A leucine on a β-strand of the U6 snRNA-associated Sm-like protein LSm5 lay where all three heavy-chain binding loops of an antibody Fv met their target. The structures described here, like every effect on binding, came from computational prediction and were not measured.

Target sequence: MSSTILPLELIDRCIGSRIWVIMKTGREFTGKLLGFDDYVNMVLEDVTEFETTAEGQKVTNLKQTLLNGNQICMLVPGGNGPDP

Starting Fv: VH: EVQLVQSGAEVKKPGESLKISCKGSGYTSTLVYFGWVRQMPGKGLEWMGYIFLYLLTTRYSEKFKVQVTISADKSISTAYLQWSSLKASDTAMYYCARADPSTDAGQALDVWGQGTLVTVSS VL: DIVMTQTPLSLSVTPGQPASISCRSSQSLLLFFGTNALHWYLQKPGQSPQLLIYEASNRFSGVPDRFSGSGSGTDFTLKISRVEAEDVGVYYCMQVLGIPHTFGQGTKVEIK

Backbone model:
Amino acid sequence: MSSTILPLELIDRCIGSRIWVIMKTGREFTGKLLGFDDYVNMVLEDVTEFETTAEGQKVTNLKQTLLNGNQICMLVPGGNGPDP
Amino acid sequence: EVQLVQSGAEVKKPGESLKISCKGSGYTSTLVYFGWVRQMPGKGLEWMGYIFLYLLTTRYSEKFKVQVTISADKSISTAYLQWSSLKASDTAMYYCARADPSTDAGQALDVWGQGTLVTVSS
Amino acid sequence: DIVMTQTPLSLSVTPGQPASISCRSSQSLLLFFGTNALHWYLQKPGQSPQLLIYEASNRFSGVPDRFSGSGSGTDFTLKISRVEAEDVGVYYCMQVLGIPHTFGQGTKVEIK
């Protein structure tokens, strides 16, 4: 992404705000974005993790997490996470 | 209480290098931003850049990007501003300031250092 | 760069009277979430700046309630309902929507 910075500009605007992150594995996270690096590794706070299983949706709360940027599929500013 | 303590005033000649520091103390976590702000004599405030301490991610104003280096040592909660070759036009007050994105204030600079006066003259 | 324009640049106020400072941005500072990436600072004579108002309208901890902020998008106002001697200094608005972050030119408030 050395010549195009639009995705990083969008993420910069989310610092201090809640985002919804969908991982390539299908796990989903909502939380407050505290910061990120050029590889889009992201530190979130007040995190809710959603995992879809055969028995339904598993919800786990975390104080903080570091998401690996290369595992991110989609980022949704302001998202509240998946529908119940 | 969170405090930012900057290194002391500097008197330098053109062409010399300089590294000034800003040390956070109190309840400072590594999930914070240290910003650097220049104030030239009699002038307003200019944002120079920041560093996100935990990941060491830096962002610069284009105006300062080539002229200074922002760095940090997160083990001692200290940010640095560095010139490889000072110019007379670098004479100014330099403030560091903190933003804590986990608070309601977001990227607002809620704690400021006392400033470091840098004087560059022949 | 996002240009921040303050008016007036200088303001002389009789003690106890209101003061109003305008800040206009060259583009909207309204974030997707309904907040504005606009903050106000006061630099008293001989001191470091201090945060007064964050996100356009929220008073920072310890700031007297005679200070209020309003506005959204491109037009913002800081009001001091009754100016006191300790309010003397230079007031700056600052946007943090885009890199570089930018300040207004400053508004010097004096007591006459």

Binder residues are marked HC or LC for the heavy or light chain, unmarked residues belong to the target, and numbering runs sequentially along each chain. The central leucine, Leu34, was flanked by HC Leu31, HC Phe52 and HC Pro101, while the light chain lay over Arg13, Ser17 and Pro77. Each step was compared with the current lead, initially the starting Fv, and only improvements were carried forward.

Step 1, HC Y54L, was predicted to bind worse. In CDR-H2, HC Tyr54 had rested against Val43, which the leucine hardly reached. The shorter side chain probably covered too little of this hydrophobic spot.

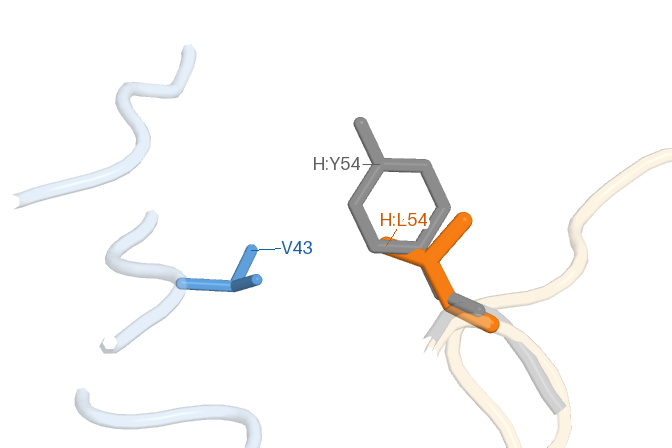
HC Y54L beside Val43, with the old side chain in gray, the new one in orange and the target in blue. These views use one predicted model apiece and draw its polar contacts as dashes; the text counts only contacts that most of the models share.

Step 2 combined HC Q107V with LC L31W and left predicted binding about the same. The valine in CDR-H3 touched Ile15, as the glutamine had. In CDR-L1, the tryptophan lay against Arg13 and hydrogen-bonded to its backbone, where leucine had only grazed it. Meanwhile, Val43 exchanged HC Leu55 for HC Leu31 as a partner. The added contacts brought no net benefit.

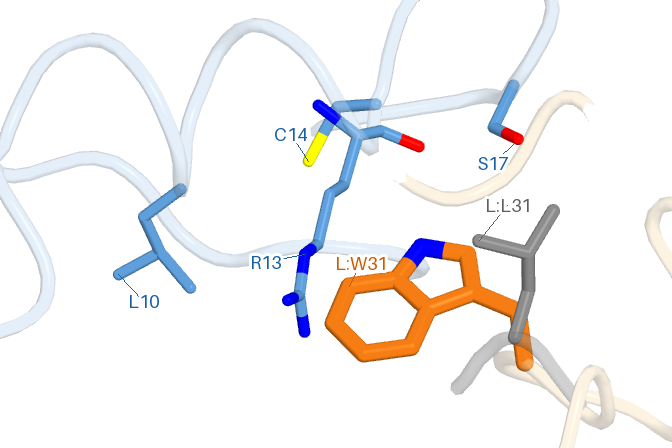
LC L31W with target residues Leu10, Arg13, Cys14 and Ser17.

In step 3, LC F32W and LC F33Y were together predicted to be harmless. LC Trp32 added Arg13 and Cys14 to the existing Pro77 contact, while LC Tyr33 kept Ser17 but gave up Pro77 and Gly78. Gains and losses within CDR-L1 may have cancelled.

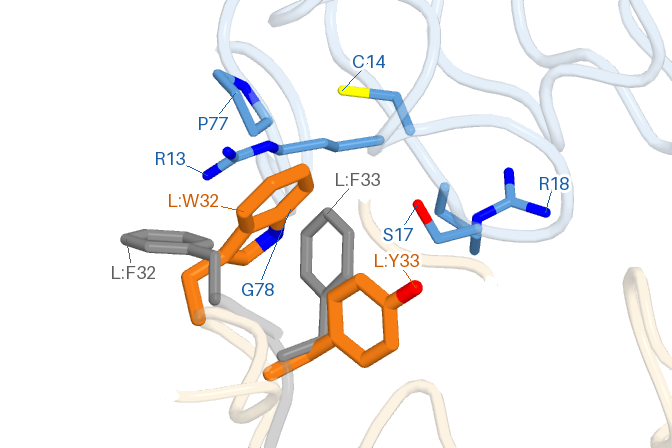
LC F32W and LC F33Y among Arg13, Cys14, Ser17, Pro77 and Gly78.

Step 4 made the single change LC L31Y, and predicted binding was stronger. Tyrosine only brushed Arg13, just as leucine had, so its contacts did not explain the gain. This variant became the current lead.

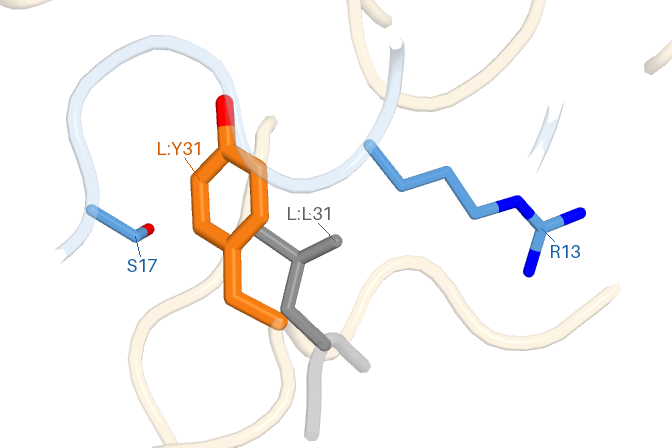
LC L31Y near Arg13 and Ser17.

With HC Y33F and HC Y50I in step 5, predicted binding was weaker. HC Phe33 in CDR-H1 still met Ile15 but, lacking the hydroxyl, lost the hydrogen bond to the Leu34 backbone. HC Ile50 gave up the tyrosine's faint contacts with Asp12 and Ile15, and LC Phe32 came away from Leu10. The missing hydrogen bond was a plausible cause, although the two changes were not separated.

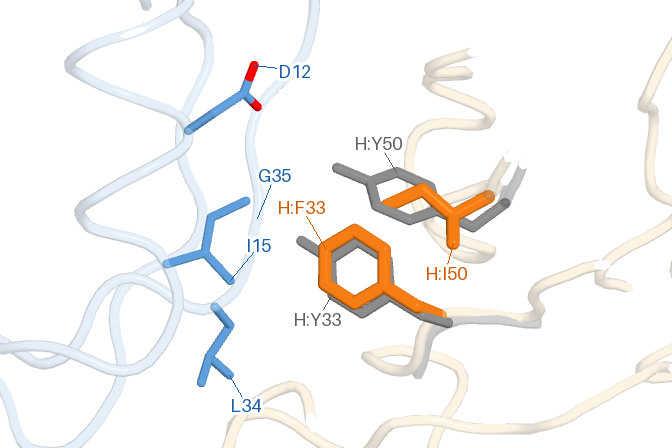
HC Y33F and HC Y50I with Asp12, Ile15, Leu34 and Gly35.

Step 6 brought together HC S102N, LC F32G and LC F33H, and was predicted to bind far worse. The backbone of HC Ser102 in CDR-H3 had hydrogen-bonded to Lys32; asparagine instead touched Leu34 and bonded to Glu45. LC Phe32 had covered Leu10, Cys14 and Pro77, and LC Phe33 had met Gly78, but neither replacement held a stable contact. Asp12 lost its salt bridge to HC Arg59, though it gained a hydrogen bond from HC Tyr50 and contact with LC Ile99. Losses across several loops probably outweighed these additions.

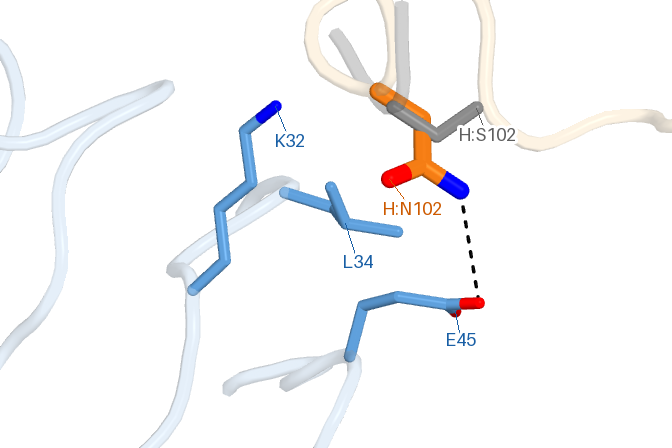
HC S102N beside Lys32, Leu34 and Glu45.

HC L55F, in step 7, made little difference to predicted binding. The CDR-H2 leucine already sat against Phe36, Asp37 and Val43. Phenylalanine also reached Gly35, Asn41, Met42 and Leu66, and LC Ile99 picked up Asp12. Leucine apparently supplied what this patch needed, and it stayed in the current lead.

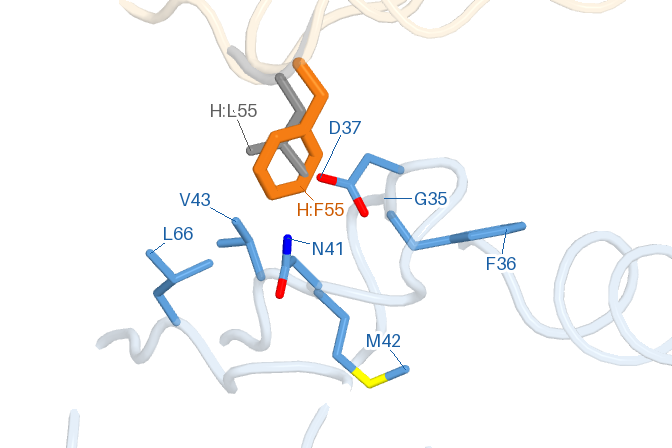
HC L55F with Gly35, Phe36, Asp37, Asn41, Met42, Val43 and Leu66.

Step 8 introduced HC Y50L, HC F52Y and HC S102R, and predicted binding was much weaker. Beforehand, HC Tyr50 had skimmed Asp12 and Ile15, HC Phe52 had lain over Leu34 and Gly35, and HC Ser102 had bonded to Lys32. The variant could not be placed reliably on the target, so its contacts were unknown. Crowding around Leu34 by the added hydroxyl or the long arginine was one possibility.

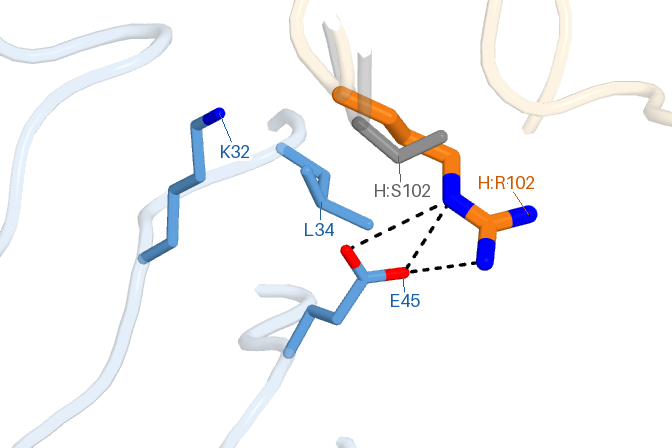
HC S102R with Lys32, Leu34 and Glu45.

Step 9 paired HC T57S with LC F33D and was predicted to bind better. Serine in CDR-H2 preserved threonine's hydrogen bond to the Phe36 backbone and its contact with Asp37, but no longer packed against Phe36. LC Asp33 left Gly78 for a glancing contact with Ser17, and LC Ile99 gained Asp12. The hydroxyl thus seemed sufficient at HC position 57, and a polar neighbour may have suited Ser17, but neither change could be credited alone. Both entered the current lead.

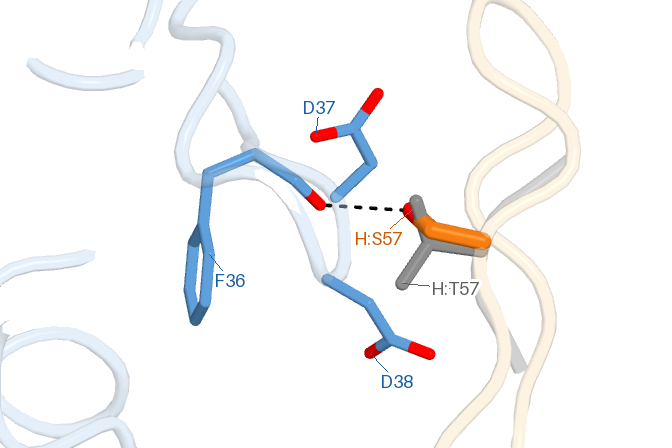
HC T57S beside Phe36, Asp37 and Asp38.

In step 10, HC L55S, HC R59L and HC S102H were predicted to be very harmful as a group. They replaced the leucine on Phe36, Asp37 and Val43, the arginine paired with Asp12, and a serine that by now bonded to both Lys32 and Glu45. No dependable binding arrangement emerged. Removing hydrophobic cover and a complementary charge while enlarging a small residue may have disturbed too much at once.

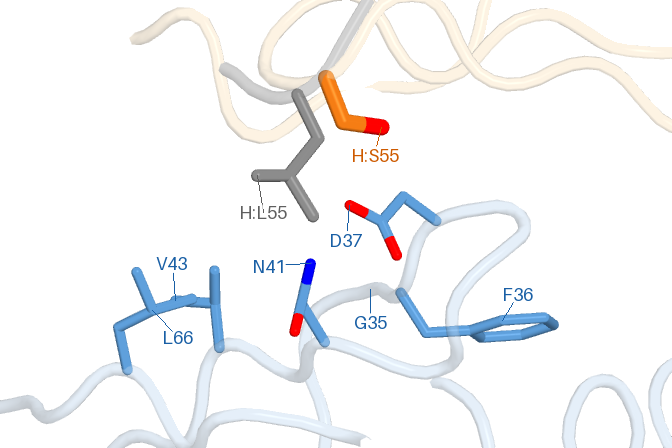
HC L55S with Phe36, Asp37, Val43 and neighbouring target residues.

Step 11, HC Y33F with HC S102I, gave weaker predicted binding. HC Phe33 touched Ile15 and Leu34, and HC Ile102 touched Leu34 and Glu45, but the hydrogen bonds from these positions to the Leu34 backbone, Lys32 and Glu45 disappeared. HC Leu31 also lost Leu34. Nonpolar contact seemed a poor substitute for hydrogen bonding here.

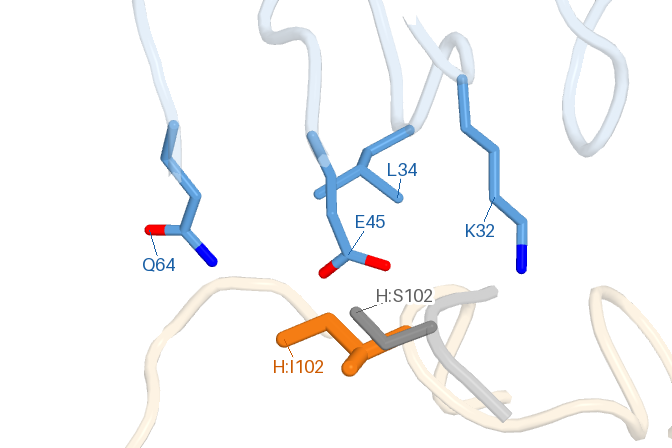
HC S102I among Lys32, Leu34, Glu45 and Gln64.

Step 12 combined HC Q107L, LC Y31L and LC L97Y, a set predicted to be helpful. HC Leu107 kept the Ile15 contact with a fully nonpolar side chain. The restored LC Leu31 and the new LC Tyr97 in CDR-L3 both lay against Arg13, as LC Leu97 had, and LC Asp33 formed a hydrogen bond to Ser17. Leucine may have matched Ile15 better, and aromatic rings often pack well against arginine, but the contributions were not isolated. All three changes passed into the current lead.

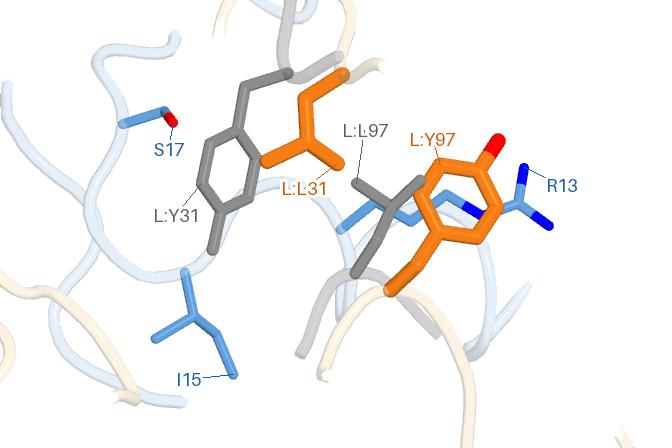
LC Y31L and LC L97Y with Arg13, Ile15 and Ser17.

After LC Y97W in step 13, predicted binding was essentially unchanged. Tryptophan rested on Arg13 as tyrosine had, and LC Phe32 gained Leu10. The larger ring appeared to fit without offering an advantage, so tyrosine remained.

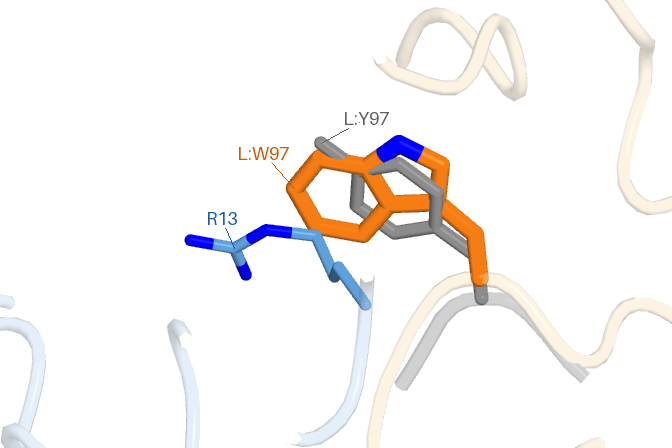
LC Y97W beside Arg13.

Step 14, LC L31D, was predicted to be harmless. Despite its opposite charge, aspartate made only marginal contact with Arg13, against which leucine had packed. LC Phe32 gained contact with that arginine and LC Tyr97 hydrogen-bonded to it, perhaps making up the difference. The change was not kept.

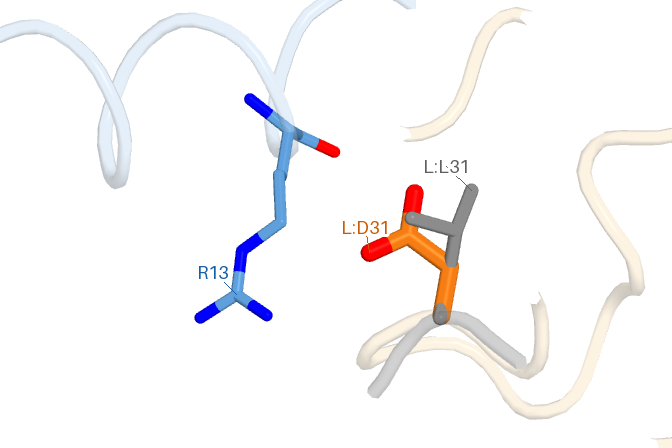
LC L31D beside Arg13.

Step 15 joined HC Y50H to HC L55W and was predicted to bind worse. Histidine lost the tyrosine's light touch on Asp12 and Ile15. Tryptophan retained Phe36, Asp37 and Val43 and added Asn41, Met42 and Leu66. Since phenylalanine had covered similar ground without a penalty, the cost may have come from tryptophan's greater bulk, the loss of HC Tyr50, or both.

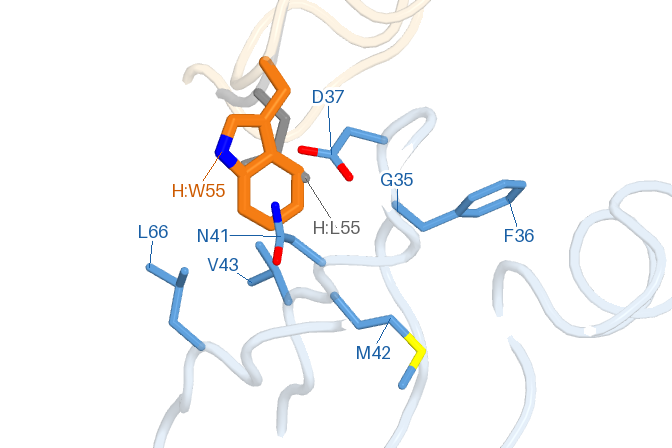
HC L55W with Gly35, Phe36, Asp37, Asn41, Met42, Val43 and Leu66.

The best design overall was the one from step 12, predicted to bind far better than the start and with a confidently modelled interface. It carried HC T57S, HC Q107L, LC F33D and LC L97Y, with LC position 31 back at its original leucine.

Final Fv: VH: EVQLVQSGAEVKKPGESLKISCKGSGYTSTLVYFGWVRQMPGKGLEWMGYIFLYLLSTRYSEKFKVQVTISADKSISTAYLQWSSLKASDTAMYYCARADPSTDAGLALDVWGQGTLVTVSS VL: DIVMTQTPLSLSVTPGQPASISCRSSQSLLLFDGTNALHWYLQKPGQSPQLLIYEASNRFSGVPDRFSGSGSGTDFTLKISRVEAEDVGVYYCMQVYGIPHTFGQGTKVEIK

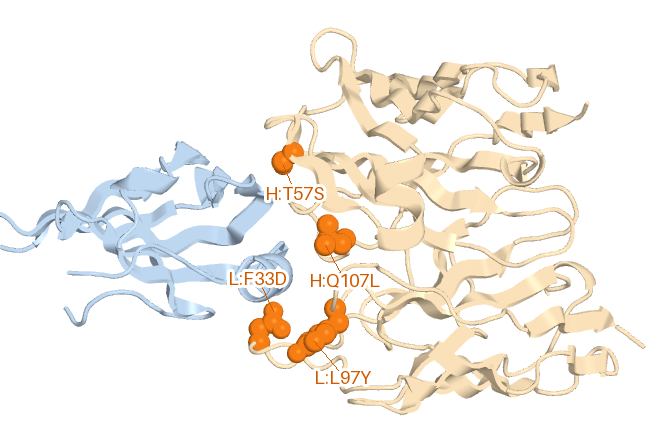
The whole final complex, with the target in pale blue, the binder in pale orange and the side chains that differ from the start as orange spheres.

Taken together, the predictions favored hydrophobic cover over the target's strands, bordered by hydrogen bonds. HC Leu31, HC Phe52 and HC Pro101 surrounded Leu34, and HC Leu107 met Ile15. Near Val43, tyrosine was preferred to leucine at HC position 54, while leucine sufficed at HC position 55. The favored polar contacts were a hydroxyl at HC positions 33 and 57 for the Leu34 and Phe36 backbones, the backbone of HC residues 101 to 103 for Lys32, a small HC Ser102 for Glu45, and a positive HC Arg59 for Asp12. On the light-chain side, the best design placed an aromatic LC Tyr97 on Arg13, LC Phe32 on Pro77 and a polar LC Asp33 by Ser17, while LC position 31 tolerated varied chemistry.

The predictions argued against shortening HC Tyr54 to leucine. Every variant that replaced HC Tyr33, HC Tyr50 or HC Ser102 was also predicted to bind worse, although none of those changes was made alone. Larger aromatic side chains that merely touched more of the target did not reliably strengthen predicted binding.